Biochemist: Which surface of the target does this nanobody cover? The target is a YbjN domain-containing protein from Aurantimonas, and both chains are numbered sequentially.

Target: MWCVPLSGGYPVRFIATLLACLCLAGASQAQTLVKPGEVDQIVDIARGFGSGTLEKDETEYVRGRIDGTLYVIFFNDCNSDRSECQSLQFYASWDGVPVDQAAINGWNRDKRFAKAYVDAENDPVLEMDVNLRHGVTRGNLEDTFDWWRLSLREFKSGVLKL

Starting nanobody: QVQLQESGGGLVQPGSSLRLSCAASGFSFKDNILAWVRQAPGKGPEWVSSIPKSLKVKWYATSVKGRFSISRDNPSKTLYLQMNSLRPEDSAVYYCARKDLWEPGSEYEYRGQGTQVTVSS

Predicted complex (target, then binder):
Amino acid sequence: MWCVPLSGGYPVRFIATLLACLCLAGASQAQTLVKPGEVDQIVDIARGFGSGTLEKDETEYVRGRIDGTLYVIFFNDCNSDRSECQSLQFYASWDGVPVDQAAINGWNRDKRFAKAYVDAENDPVLEMDVNLRHGVTRGNLEDTFDWWRLSLREFKSGVLKL
Amino acid sequence: QVQLQESGGGLVQPGSSLRLSCAASGFSFKDNILAWVRQAPGKGPEWVSSIPKSLKVKWYATSVKGRFSISRDNPSKTLYLQMNSLRPEDSAVYYCARKDLWEPGSEYEYRGQGTQVTVSS
């Protein structure tokens, strides 16, 4: 698109044309970002995948359920009063479900996004840390939830045999 | 029956350290957020610190952050509070408490006798 940028003097018709071009170029809409502290959007997205409840007490976290599997979201990288947190940690664990280290290592080698380990009681854990620093689009975070959903399903069926 | 038994308190001088322990039984230790709550004479209970099953996540009251460290050992069903750089305002009876991680609207429950911490010169 060509405007007539003349240094020195602009006829009134050229100035009017330039203003019209600027008005048309400004039609695009800025995307809404999900930022730290936008907890309502996080809970709303969780409810789109199943259930989502904010436990808002001295220890703030989201509790959810996807396809019958309970999980939580912890808020990390927070300021001193936890009013602003820069990352999420998706977390699920299975009490008393045996799994060996080779299966866990195979998961971490072959799968993306969520990491697995066994805790000190040999209970399997699935975690996924998500950076929200500087914000992400809502669509990006929804896609991240979908990766969490797929990871939960594949870990349960493929590693835990549930 | 749920049992929570606190120990490790004492009379110490400012700047000292103490390590509190809580032995737990009668509930699913690993499915609970565990916490320390303290109560000074004439005051209401004050939440101090919490830790869920994920040992990477720890919460602290602003008044103790950087001085206190919470930890838990799920196999032995024991909760700990390492208290460093103790101040007179830390003097209180310390109770361990639990809250179900998975149950909505759960509140911290504490039932033990507590352990007395007294910080004075």

Structural biologist: It covers strands bearing the target's Tyr61, Val72, Phe74 and Tyr91, and the acidic loops beside them. Every structure and binding outcome here is predicted, and none is measured.

Biochemist: The binder's Lys99, in CDR3, forms a salt bridge with target Asp57. Would K99H make predicted binding worse or better?

Structural biologist: Far worse, with no reliable pose. Histidine is shorter and mostly neutral, so it probably cannot keep that bridge.

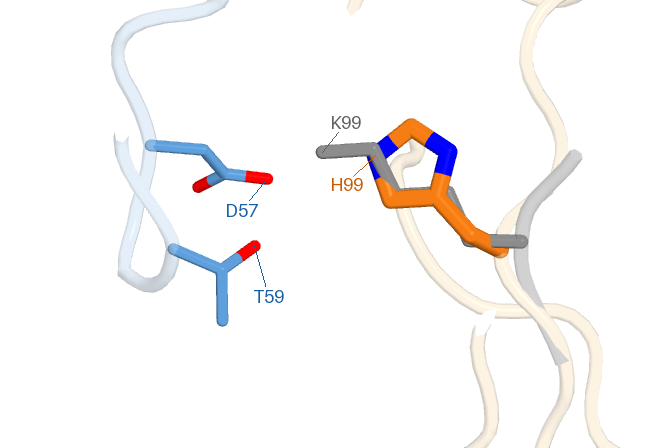
K99H is overlaid on the earlier pose, old side chain gray and new orange, with target Asp57 and Thr59 in blue. Dashes in these pictures mark polar contacts in a single prediction; the text goes by what most predictions agree on, which may be fewer bonds.

Biochemist: Binder Leu101 touches target Tyr61, Val72 and Phe74, while Pro104 rests against target Arg63. Summarise the predicted consequence of L101I with P104W.

Structural biologist: Greatly reduced binding, and no convincing placement. Either isoleucine's different branching or tryptophan's bulk could disrupt CDR3's fit.

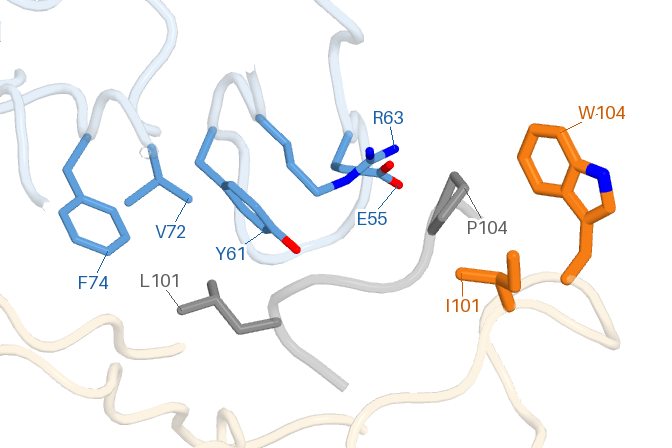
L101I and P104W are overlaid on the earlier pose near target Tyr61, Arg63 and Phe74.

Biochemist: Ser54 in CDR2 touches target Tyr91. True or false: S54L weakens predicted binding.

Structural biologist: False; it barely shifts, so the starting design stays. Leucine reaches target Phe74 and Gln89, but salt bridges lost elsewhere may offset that.

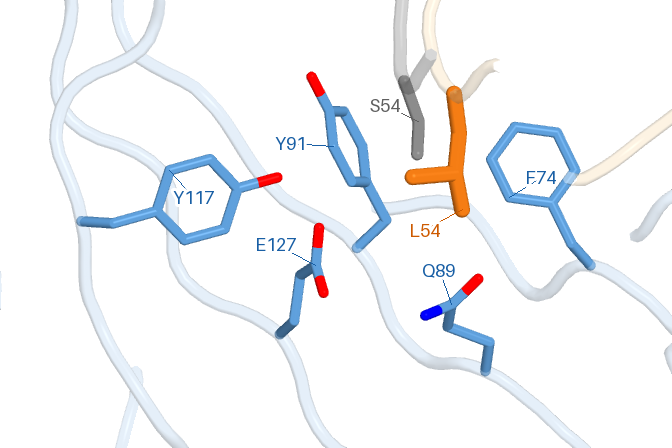
S54L is shown with target Phe74, Gln89 and Tyr91.

Biochemist: Would replacing that serine and the proline against target Arg63, through S54P and P104E, make modelled binding worse or better?

Structural biologist: Better, giving the best design so far. Pro54 meets target Phe74 and Tyr91, and Glu104 meets target Thr53. Covering the aromatic rings may help, though neither mutation is isolated.

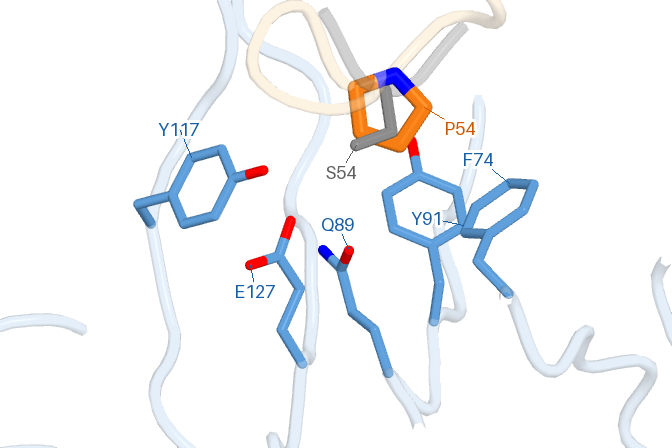
S54P is shown with target Phe74 and Tyr91.

Biochemist: CDR2's Lys56 now has no steady partner. What is the predicted consequence of K56N?

Structural biologist: Greatly enhanced binding, so it carries forward. Asn56 only grazes target Asn76, while binder Lys30 gains salt bridges and Lys53 loses some. These contacts don't readily explain so large a gain.

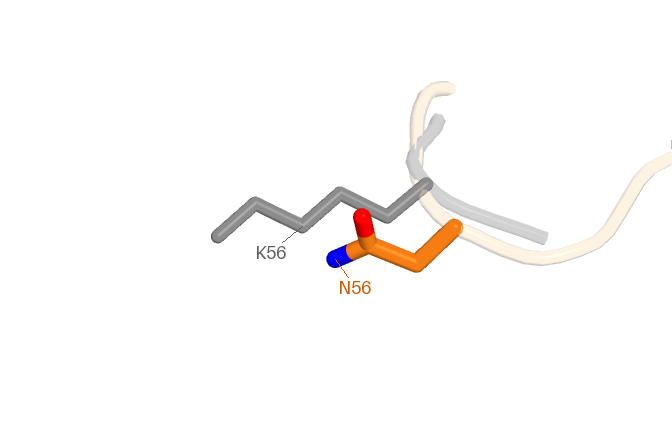
K56N is shown with no target residue close enough to draw.

Biochemist: CDR1's Lys30 pairs with target Asp95, Asp119, Glu121 and Asp123, and binder Glu104 touches target Thr53. True or false: K30N with E104D weakens predicted binding.

Structural biologist: True, it becomes weaker. Asn30 merely touches target Glu121, while Asp104 bridges to target Arg63 but approaches the negative Glu55. Lost attraction or new repulsion could be responsible.

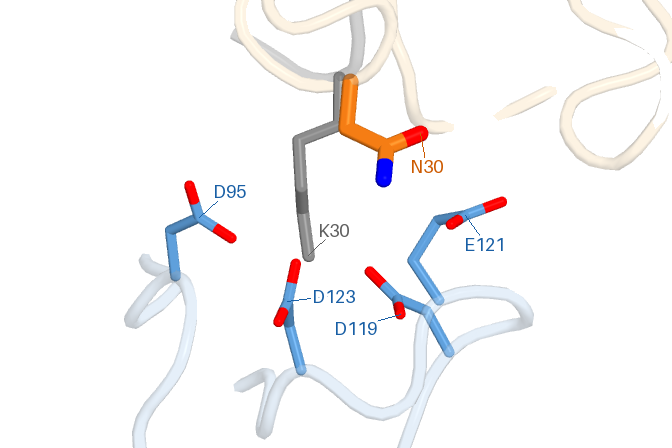
K30N is shown with target Asp95, Asp119, Glu121 and Asp123.

Biochemist: CDR2's Trp59 lies against target Thr59, Phe74 and Arg82. Would W59H, with E104Y beside target Thr53, make predicted binding worse or better?

Structural biologist: Far worse, with no dependable pose. Histidine may cover too little surface, although the tyrosine could also contribute.

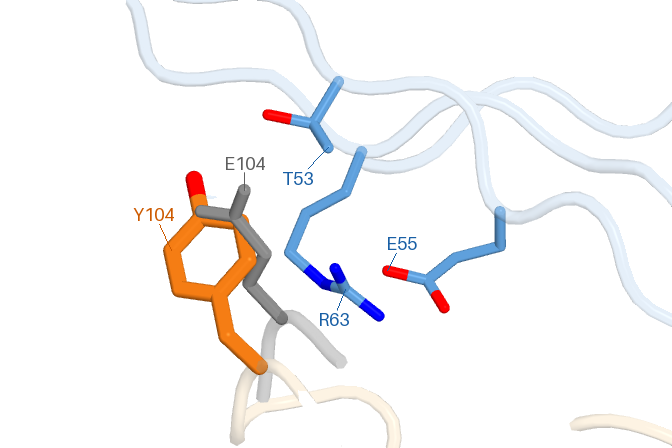
E104Y is overlaid on the earlier pose near target Thr53, Glu55 and Arg63.

Biochemist: Binder Trp59 and Leu101 both touch target Phe74. Summarise the expected effect of W59L with L101A.

Structural biologist: Sharply reduced binding, and the placement becomes uncertain. Shrinking both side chains probably strips away hydrophobic packing.

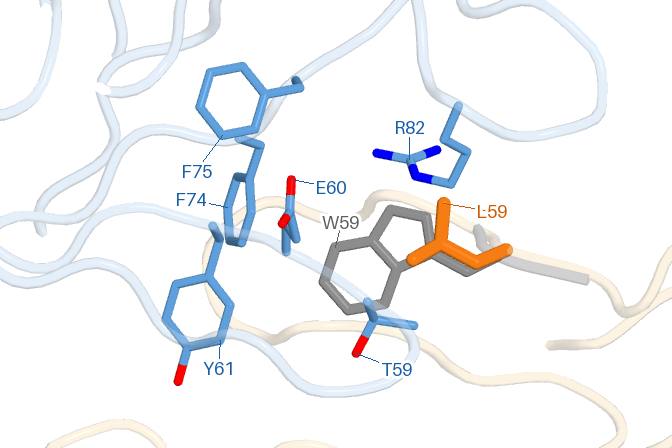
W59L is overlaid on the earlier pose near target Thr59, Phe74 and Arg82.

Biochemist: Binder Lys30 faces the acidic cluster, and Leu101 the hydrophobic strands. True or false: K30G with L101T weakens modelled binding.

Structural biologist: True, severely, and no trustworthy pose emerges. Glycine removes the charge and threonine brings polarity to a greasy patch; either could hurt.

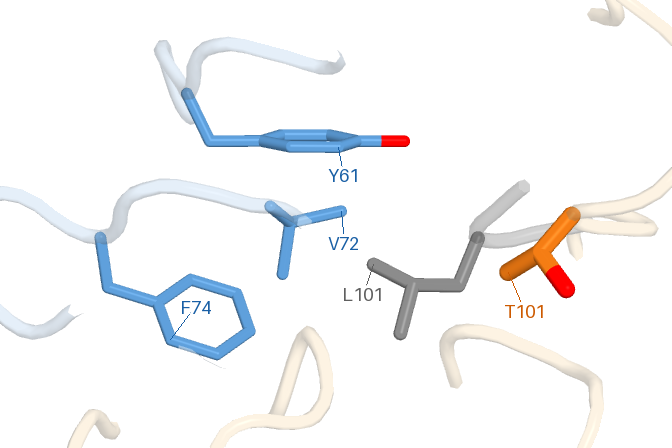
L101T is overlaid on the earlier pose near target Tyr61, Val72 and Phe74.

Biochemist: CDR2's Lys53 touches target Phe74 and Tyr91, hydrogen-bonds to Gln89 and pairs with Glu127. Binder Pro54 now lacks a steady contact. Would K53G with P54I be predicted to bind worse or better?

Structural biologist: Better, and both are kept. Gly53 has no stable partner, but Ile54 covers target Phe74 and Tyr91, and binder Leu55 reaches target Phe74 and Gln89. Glycine may let its hydrophobic neighbours settle onto the strands.

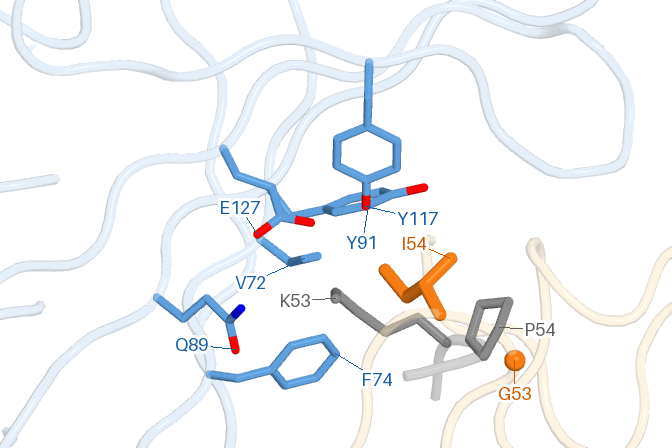
K53G and P54I are shown with target Phe74, Gln89, Tyr91 and Glu127.

Biochemist: Binder Lys30 retains its salt bridges, while CDR3's Asp100 just brushes target Tyr61. Summarise the prediction for K30E with D100E.

Structural biologist: Greatly reduced binding, without a credible pose. Glu30 would probably repel the acidic cluster, though this step doesn't separate the mutations.

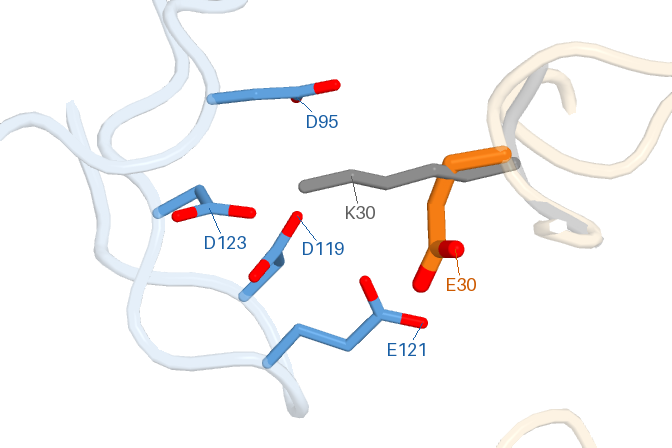
K30E is overlaid on the earlier pose near target Asp95, Asp119, Glu121 and Asp123.

Biochemist: In CDR1, Asp31 sits near target Asp95, and Asn32 has no consistent contact. True or false: D31N with N32Y weakens predicted binding.

Structural biologist: False, it strengthens, making this the best design so far. Asn31 hydrogen-bonds to target Asp95, plausibly replacing repulsion with attraction. Tyr32 finds no steady partner but might act indirectly.

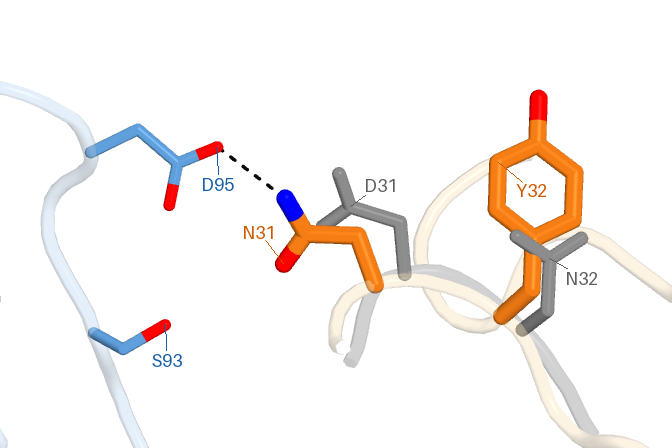
D31N and N32Y are shown with target Ser93 and Asp95.

Biochemist: Binder Leu101 still spans target Tyr61, Val72 and Phe74, and Glu104 touches target Thr53. Would L101I with E104P make computed binding worse or better?

Structural biologist: Far worse. Ile101 keeps its packing and backbone hydrogen bond with target Tyr61 but loses Val72 and Phe74, while Pro104 returns to target Arg63. Leucine's shape seems important, though isoleucine is never tried alone.

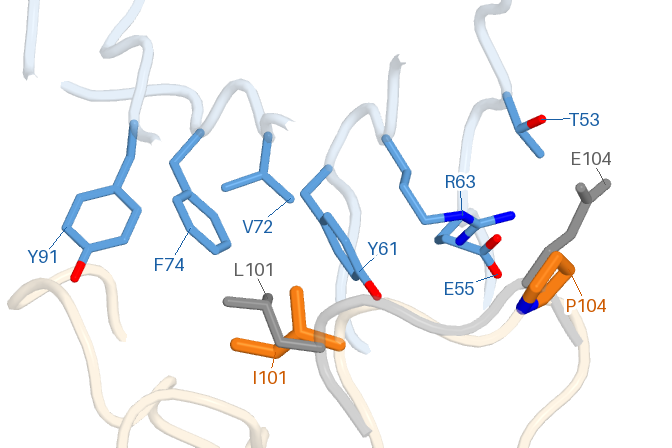
L101I and E104P are shown with target Tyr61, Arg63, Val72 and Phe74.

Biochemist: L101W changes that same leucine, and E103D a CDR3 residue that skims target Arg63. Summarise their joint predicted effect.

Structural biologist: Much reduced binding, with no settled pose. Tryptophan may overfill the leucine's site, or the shorter acid may disturb the loop.

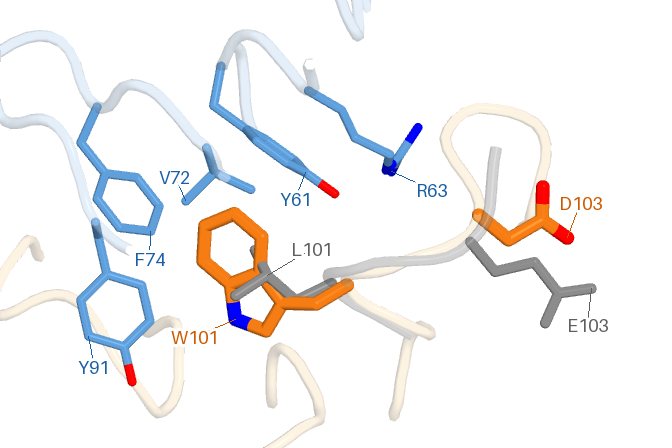
L101W and E103D are overlaid on the earlier pose near target Tyr61, Arg63 and Val72.

Biochemist: CDR2's Ser50 grazes target Thr59, and binder Trp59 covers target Thr59, Phe74 and Arg82. True or false: S50Q with W59Q weakens predicted binding.

Structural biologist: True, by a lot. Gln50 hydrogen-bonds to target Thr59 and the Glu58 backbone, but Gln59 retains only target Arg82. The new polar contacts apparently cannot replace the aromatic packing.

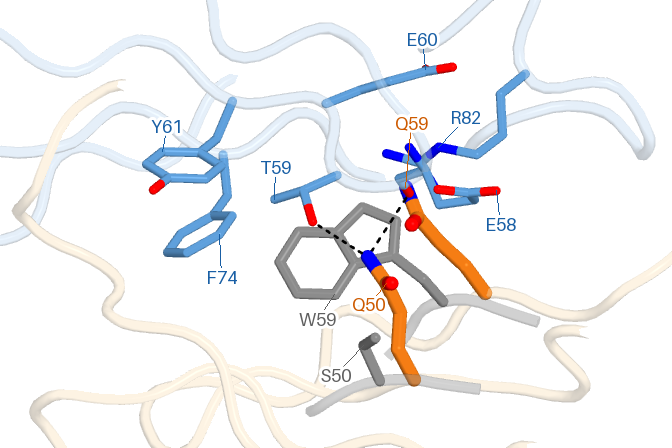
S50Q and W59Q are shown with target Glu58, Thr59, Phe74 and Arg82.

Biochemist: Binder Asn31 bonds to target Asp95. CDR3's Trp102 lies across target Leu70, Tyr71, Val72 and Tyr91, its backbone bonded to Arg63. What is expected of N31I with W102Y?

Structural biologist: Greatly reduced binding, and no reliable placement. Isoleucine's side chain cannot hydrogen-bond and tyrosine offers less surface, so both may cost something.

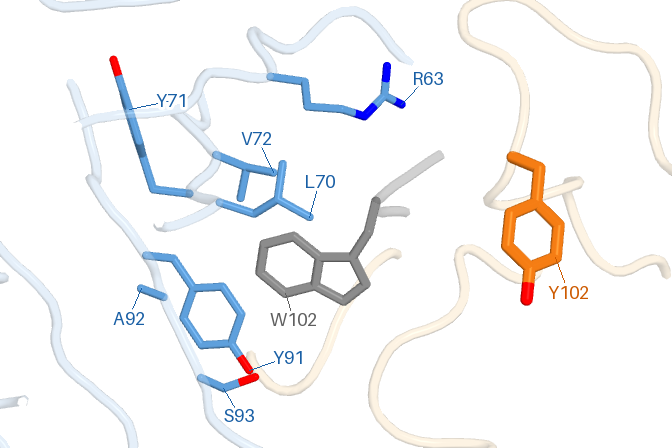
W102Y is overlaid on the earlier pose near target Leu70, Tyr71, Val72 and Tyr91.

Biochemist: Binder Ile54 touches target Tyr91 and shares Phe74 with binder Trp59. Would I54D with W59H make predicted binding worse or better?

Structural biologist: Far worse. Asp54 hydrogen-bonds to target Tyr91 and, through its backbone, Tyr117, but sits near the negative Asp119. His59 keeps target Thr59 and Arg82. Both lose Phe74, which probably compounds the repulsion.

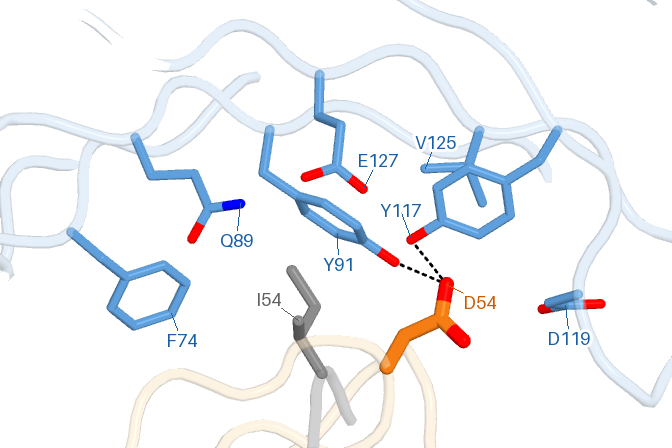
I54D is shown with target Phe74, Tyr91, Tyr117 and Asp119.

Biochemist: Which design ranks highest overall?

Structural biologist: The one carrying D31N, N32Y, K53G, S54I, K56N and P104E. It has a confidently modelled interface and is predicted to bind far better than the start.

Its sequence: QVQLQESGGGLVQPGSSLRLSCAASGFSFKNYILAWVRQAPGKGPEWVSSIPGILNVKWYATSVKGRFSISRDNPSKTLYLQMNSLRPEDSAVYYCARKDLWEEGSEYEYRGQGTQVTVSS

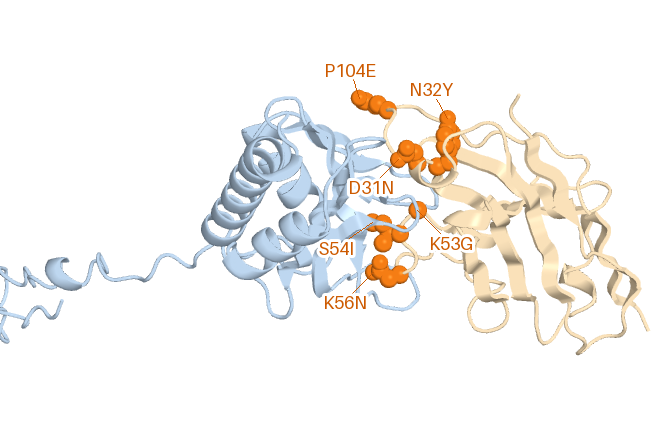
The final complex shows the target in pale blue and the binder in pale orange, with side chains that differ from the start as orange spheres.

Biochemist: What does this target want from a binder?

Structural biologist: The predictions favor hydrophobic cover over the strands around target Val72, Phe74 and Tyr91, supplied by binder Ile54, Trp59, Leu101 and Trp102. Facing the acidic loops, they favor lysines at binder positions 30 and 99 and a neutral hydrogen-bonding group at 31. Positive charge isn't preferred everywhere, since asparagine outranks lysine at 56.

They disfavor acids at binder positions 30, 31 and 54, smaller replacements for either tryptophan, and reshaping Leu101. Most of these preferences come from paired mutations, so the evidence for individual residues is clearest for Lys99 and Asn56.